Client: The target is large subunit ribosomal protein L7A from Eubacteriales: MSGKLPNKKIVGAKQTLKALKQATAKIVYVAKDADKKVTQPIIDLCNEAKVELVIVESMQELGRLCGIDVGASAACILKD

The starting binder is a nanobody, numbered sequentially along its chain: EVQLQASGGGFVQPGGSLRLSCAASGATDDIYYQGWFRQAPGKEREFVSAISVDNDDIHYYADSVKGRFTISRDNSKNTVYLQMNSLRAEDTATYYCAWFDDGIDYGGGGYWGQGTQVTVSS

Predicted starting complex, target first:
């Protein structure tokens, strides 16, 4: 029932990529089984910007960690 | 521009069934899910069910409806259905269909239809 990620989070691949482009993402999470077309741009930008990247085993697990009702492909924790 | 049209609501006795439909028009980008939310008077909107746009085998249900409701999609992928069986009084709500990404909680992209009323009463 409880998610493990802090409340200062952004859920979703589109919003995570936006946070990366705005340099507001502190830690990024991507699901290993998500569509690579969706996750690869996020992974690439994390590497380029030296943002910590955590791989989660499945979209179902990441959705659970985020406290949402569906699977999530990506999420991030925002900088202070 | 995406336009979503939900239909199929009505009055039904407890234990009855209804089938909701949500037809969409327009092109969509960055949408991962099609699904249903509902809102009873004086309550917050709540998630009901969703199906992945890329894989019909990937679907989700709220605990309160699991085993009673079934989400599906037609062959054209333009229409999403919600088959509601074993209806209960607490299922009474306005049902909304949506096309949305995996950021449904905050600021995520999404398109919402007008609701259709479902009333379960003896």
């Amino acid at each position: 029932m409880s998610g493990k990620l802090p409340n200062k989070k952004i859920v979703g691949a589109k919003q995570t990529l936006k946070a990366l482009k705005q340099a507001t993402a502190k830690i990024v999470y991507v699901a290993k089984d998500a569509d690579k077309k969706v996750t690869q741009p996020i992974i690439d930008l994390c590497n380029e910007a030296k943002v910590e990247l955590v791989i989660v085993e499945s979209m179902q697990e990441l959705g659970r960690l985020c406290g949402i009702d569906v699977g999530a492909s990506a999420a991030c924790i925002l900088k202070d | 521009e995406v336009q979503l049209q939900a239909s199929g609501g009505g009055f039904v006795q407890p234990g009855g069934s209804l089938r909701l439909s949500c037809a969409a028009s327009g092109a969509t980008d960055d949408i991962y899910y099609q699904g249903w939310f509902r809102q009873a008077p004086g309550k917050e909107r709540e998630f009901v069910s969703a199906i992945s746009v890329d894989n019909d085998d990937i679907h989700y249900y709220a605990d309160s409806v699991k085993g009673r409701f079934t989400i599906s999609r037609d062959n054209s992928k333009n229409t999403v259905y919600l088959q509601m069986n074993s209806l209960r009084a607490e299922d009474t709500a306005t049902y909304y269909c949506a096309w949305f990404d995996d950021g449904i909680d905050y600021g995520g992209g999404g398109y919402w239809g007008q609701g259709t009323q479902v009333t379960v009463s003896s």

Where does it sit?

Consultant: Across the target's D69 to S73 loop and nearby helix residues A13 to Q15 and V38. Structures and outcomes here are computed, not measured, so every effect on binding is a prediction.

Client: The binder's Y33, in CDR1, packs on target V70 and hydrogen-bonds to the G71 backbone. In CDR3, the Y106 and G107 backbones bond to target Q15, which G108 grazes. Is Y33->S + Y106->L + G107->D + G108->N a stronger or weaker candidate?

Consultant: Much weaker, it seems, with no reliable pose. Serine probably cannot reach as tyrosine does, though any of the four mutations could contribute.

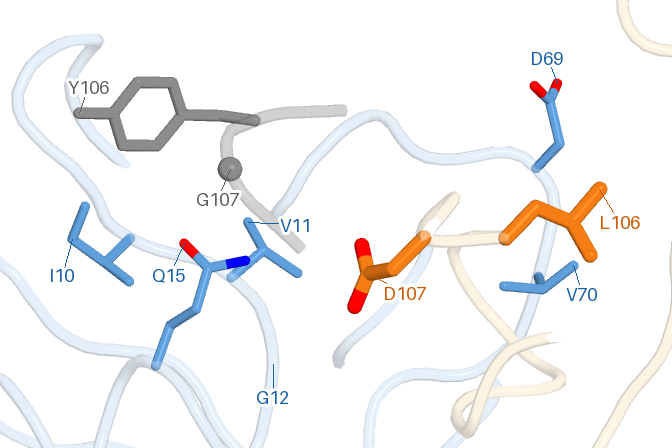
G107->D and Y106->L overlaid on the earlier pose near target V11 and Q15, with old side chains gray, new ones orange and target residues blue. The close-ups each come from a single predicted structure, whose polar contacts are dashed; the description keeps to bonds found in a majority of the models.

Client: Consider D57->N + G109->N, at CDR2 and CDR3 positions without steady contacts. Does it raise, lower or preserve binding?

Consultant: Raises it, by prediction, making this the running best. N109 brushes target K14, N57 stays free, and binder D102 loses a bond to the target's A13 backbone. These contacts don't explain the gain.

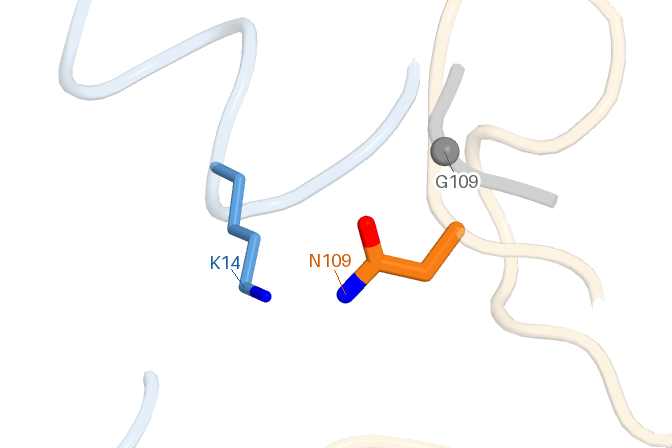
G109->N beside target K14.

Client: Now Y33 packs on target G71 too. In CDR3, F100 rests on target V70, D102 packs on A72 and bonds to S73, and G103 skims V11 and G12. Is binding gained or reduced with Y33->F + F100->W + D102->E + G103->F?

Consultant: Sharply reduced in the model, and the pose is uncertain. Phenylalanine lacks Y33's hydroxyl, and the three larger residues may crowd the interface.

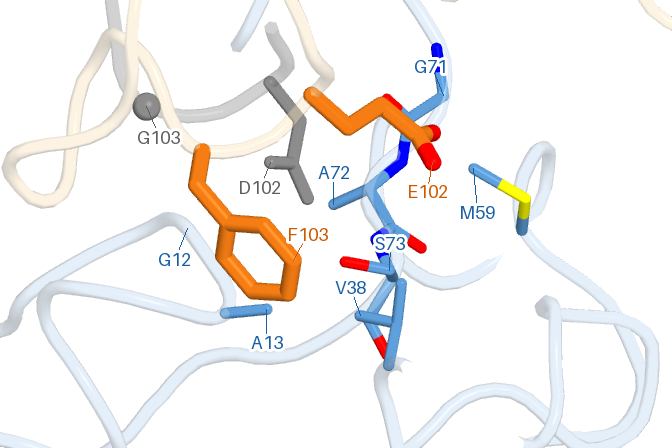
D102->E and G103->F overlaid on the earlier pose near target G12, A72 and S73.

Client: Y106 currently lies against target I10 and V11. With D102 holding target S73 and G108 grazing Q15, what is expected of D102->T + Y106->N + G108->S?

Consultant: Likely far worse than the running best, without a dependable pose. Aspartate can accept hydrogen bonds from both the backbone and hydroxyl of S73, which threonine may not reproduce.

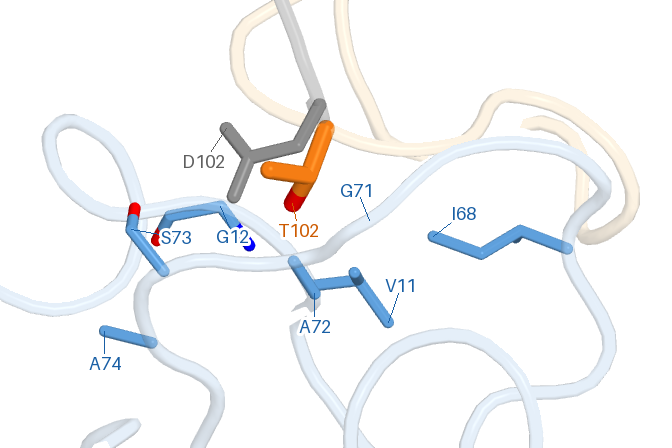
D102->T near target G12, A72 and S73.

Client: Would Y33->V + G103->L + Y106->S + N109->L bind less well? The old residues touch the target at V70 and G71, V11 and G12, I10 and V11, and K14, respectively.

Consultant: Yes, far less well, the prediction says. No trustworthy pose emerges. Removing two aromatic rings plausibly costs packing, but their effects aren't separated.

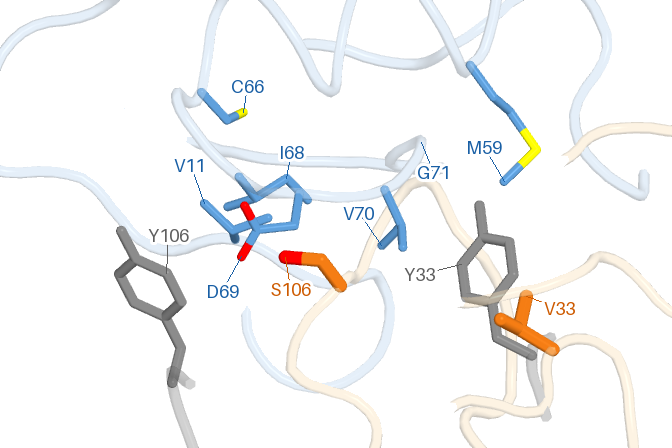
Y106->S and Y33->V overlaid on the earlier pose near target V11, V70 and G71.

Client: Imagine only I58->T + G107->D. CDR2's I58 has no steady partner, while G107's backbone bonds to target Q15. How would affinity compare?

Consultant: Much lower predicted affinity. Neither new residue makes steady contact, the Q15 bond disappears, and Y106 leaves target I10. Replacing the flexible glycine may disturb this CDR3 conformation.

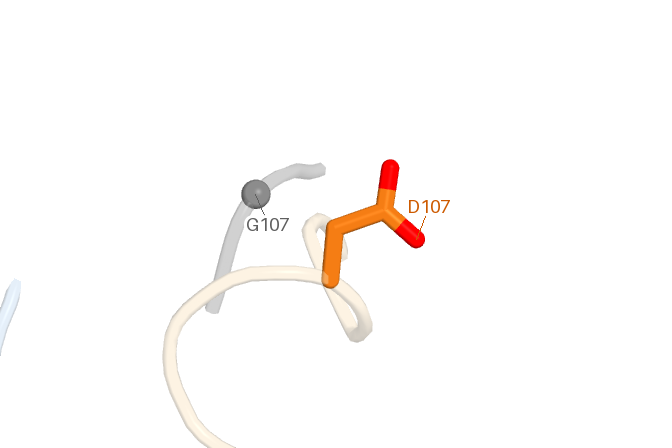
G107->D, with the old binder overlaid on the new pose and no target residue close enough to draw.

Client: CDR1's Y32 packs on target V38, M59 and S73 and bonds to S73, while Y33 holds V70 and G71. Is Y32->N + Y33->W stronger or weaker?

Consultant: Far weaker, it seems, with no convincing placement. Asparagine offers little to the hydrophobic V38 and M59, and tryptophan lacks tyrosine's hydroxyl. Either could matter.

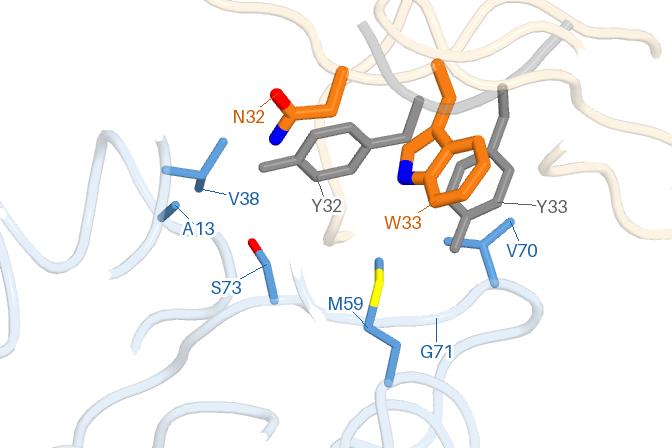
Y33->W and Y32->N near target V38, M59, V70 and G71.

Client: Consider Y32->H + Y33->T + D102->F + Y106->F, changing those same tyrosines plus the partners of target S73 and I10. What happens to binding?

Consultant: The model lowers it greatly and settles on no pose. Phenylalanine at 102 cannot make aspartate's side-chain hydrogen bonds, one of several possible costs.

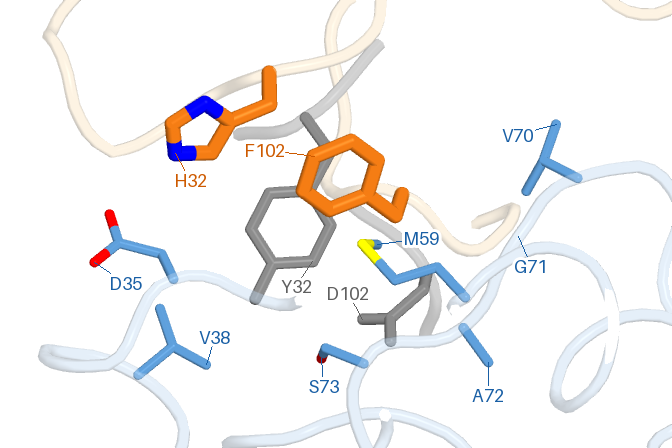
D102->F and Y32->H overlaid on the earlier pose near target V38, M59 and S73.

Client: Y33 bonds to target G71, and D102 to target S73. Is binding gained or reduced with Y33->R + D102->S?

Consultant: Predicted binding is heavily reduced, and the placement is unreliable. Both replacements can hydrogen-bond, so polarity alone appears insufficient. Reach and shape probably count too.

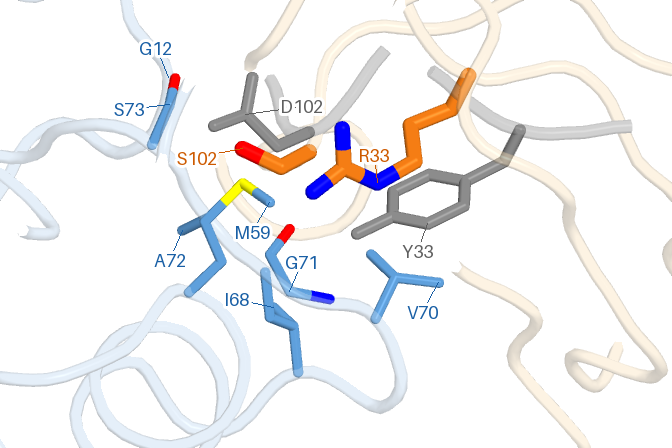
D102->S and Y33->R near target V70, G71 and S73.

Client: What is the expected outcome of Y33->E + G103->Y, where Y33 covers target V70 and G103 skims V11 and G12?

Consultant: Likely severely impaired, with the pose unresolved. A carboxylate is a poor partner for valine, and position 103 may lack room for a ring.

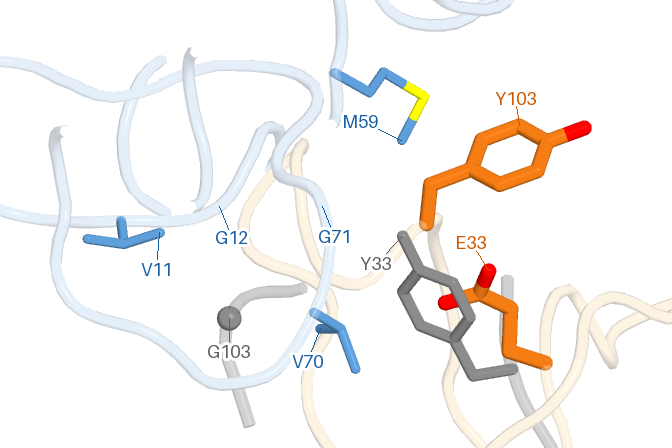
Y33->E and G103->Y overlaid on the earlier pose near target V11, G12 and V70.

Client: Y33 and F100 share target V70, and Y106 meets I10 and V11. Would Y33->W + F100->L + Y106->L bind less well?

Consultant: Yes, much less well as modelled, and no clear pose forms. All three stay hydrophobic, suggesting that greasiness cannot replace fit.

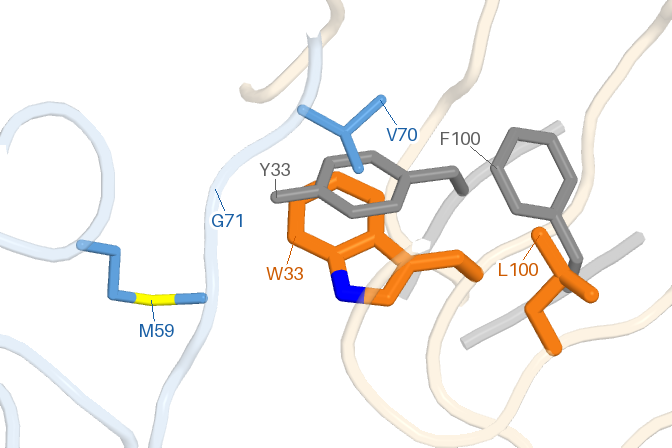
Y33->W and F100->L near target M59, V70 and G71.

Client: Imagine Y33->W + F100->P + Y106->Q instead, starting from those same contacts. How would affinity compare?

Consultant: Far lower computed affinity than the running best, with no firm pose. Proline may distort the base of CDR3, although Y33->W could also be responsible.

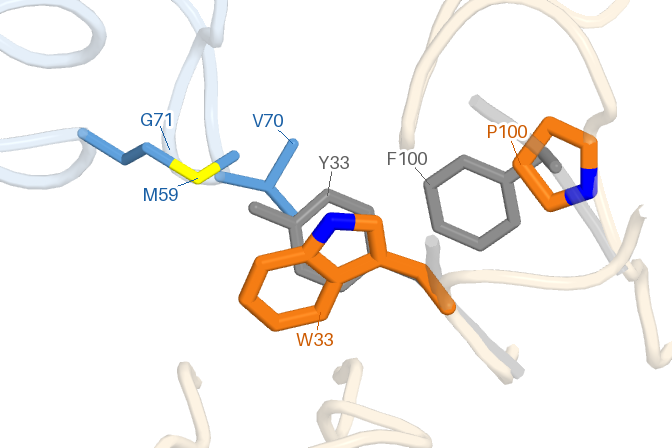
Y33->W and F100->P overlaid on the earlier pose near target M59, V70 and G71.

Client: G103, Y106 and G107 line the target's I10 to Q15 stretch. Is G103->V + Y106->W + G107->Q stronger or weaker?

Consultant: Much weaker, it seems, and it cannot be placed reliably. Adding bulk while removing two glycines may keep the loop from settling.

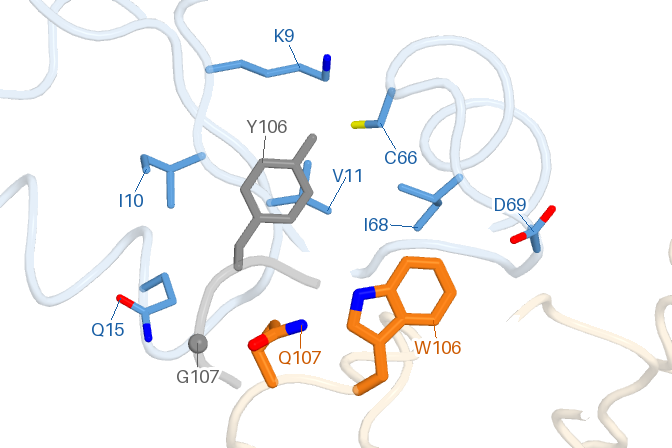
Y106->W and G107->Q overlaid on the earlier pose near target I10, V11 and Q15.

Client: Consider D54->Y + I104->G + G108->E. CDR2's D54 and CDR3's I104 have no steady contacts, and G108 grazes target Q15. Does binding rise, fall or hold?

Consultant: It is predicted to rise, giving a new running best. Y54 packs on target D35 and V38, G104 brushes I68, and E108 is free. Binder Y32 gains a bond to the target's D35 backbone, while binder I58 and Y60 pack on target M59 and Q60. Y106 and G107 lose their contacts. Swapping an acid near D35 for a ring plausibly helps, but no mutation is isolated.

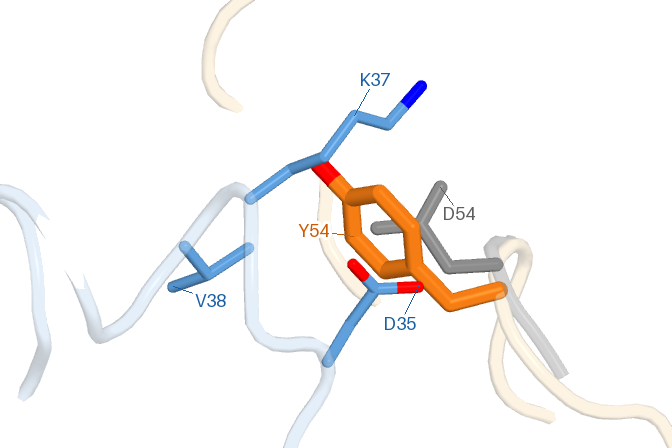
D54->Y near target D35, K37 and V38, with the old binder overlaid on the new pose.

Client: Y32 now bonds to the target's D35 backbone and packs on V38, M59 and S73. F100 rests on target V70. Is binding gained or reduced with Y32->Q + F100->M?

Consultant: Greatly reduced, by prediction. Q32 bonds to S73 but loses the other contacts, M100 has no steady partner, and I58 leaves target M59. Flexible chains apparently cover these surfaces less well than rings.

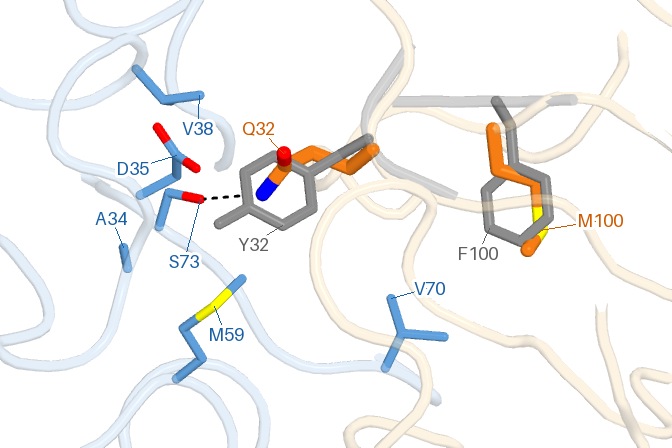
Y32->Q and F100->M near target D35, V38, V70 and S73.

Client: What is expected of D56->S + I58->T + D105->N + G107->E, across CDR2 and CDR3? Only I58 has a steady contact, with target M59.

Consultant: Likely improved, so it is carried forward. None of the new residues contacts the target steadily, leaving the gain unexplained. I58->T and an acid at 107 fared badly earlier, when G107 still bonded to Q15, so context may matter.

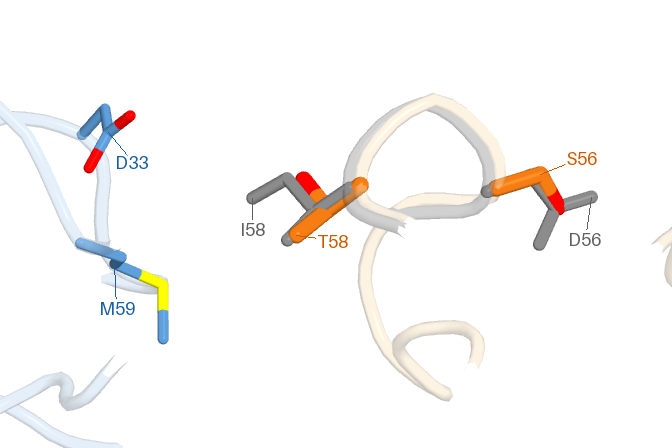
I58->T and D56->S near target D33 and M59.

Client: Which design is best overall?

Consultant: That last one, combining rounds 2, 14 and 16. It is predicted to bind far better than the start, with moderate confidence in its interface: EVQLQASGGGFVQPGGSLRLSCAASGATDDIYYQGWFRQAPGKEREFVSAISVYNSNTHYYADSVKGRFTISRDNSKNTVYLQMNSLRAEDTATYYCAWFDDGGNYEENGYWGQGTQVTVSS

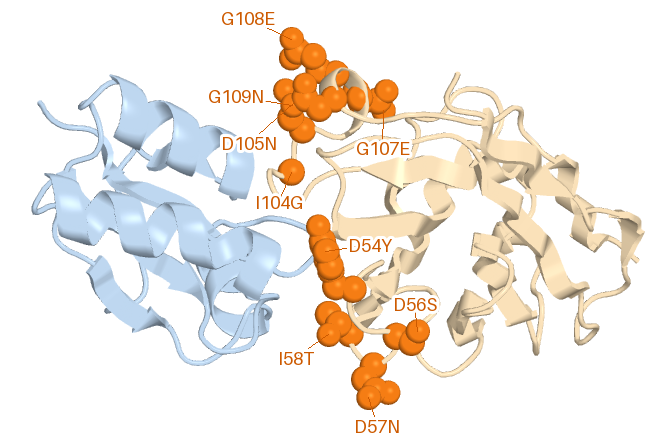
The final complex, target pale blue and binder pale orange, with side chains that differ from the start as orange spheres.

Client: What does this target want from a binder?

Consultant: The predictions favor aromatic packing with well-placed hydrogen bonds. Binder Y33 and framework Y60 pack on target V70 and bond to the G71 backbone, while framework F47 covers D69 and V70. Binder Y32 and Y54 share target D35 and V38, with Y32 also reaching M59. Acids suit two positions: binder D102 bonds to target S73 and the A13 backbone, and binder D30 forms a salt bridge with target K14.

They disfavor replacing Y32, Y33, F100 or D102, or enlarging G103, though these were only changed in combinations. Every predicted gain left them intact and changed positions mostly at the edge of the interface or beyond it.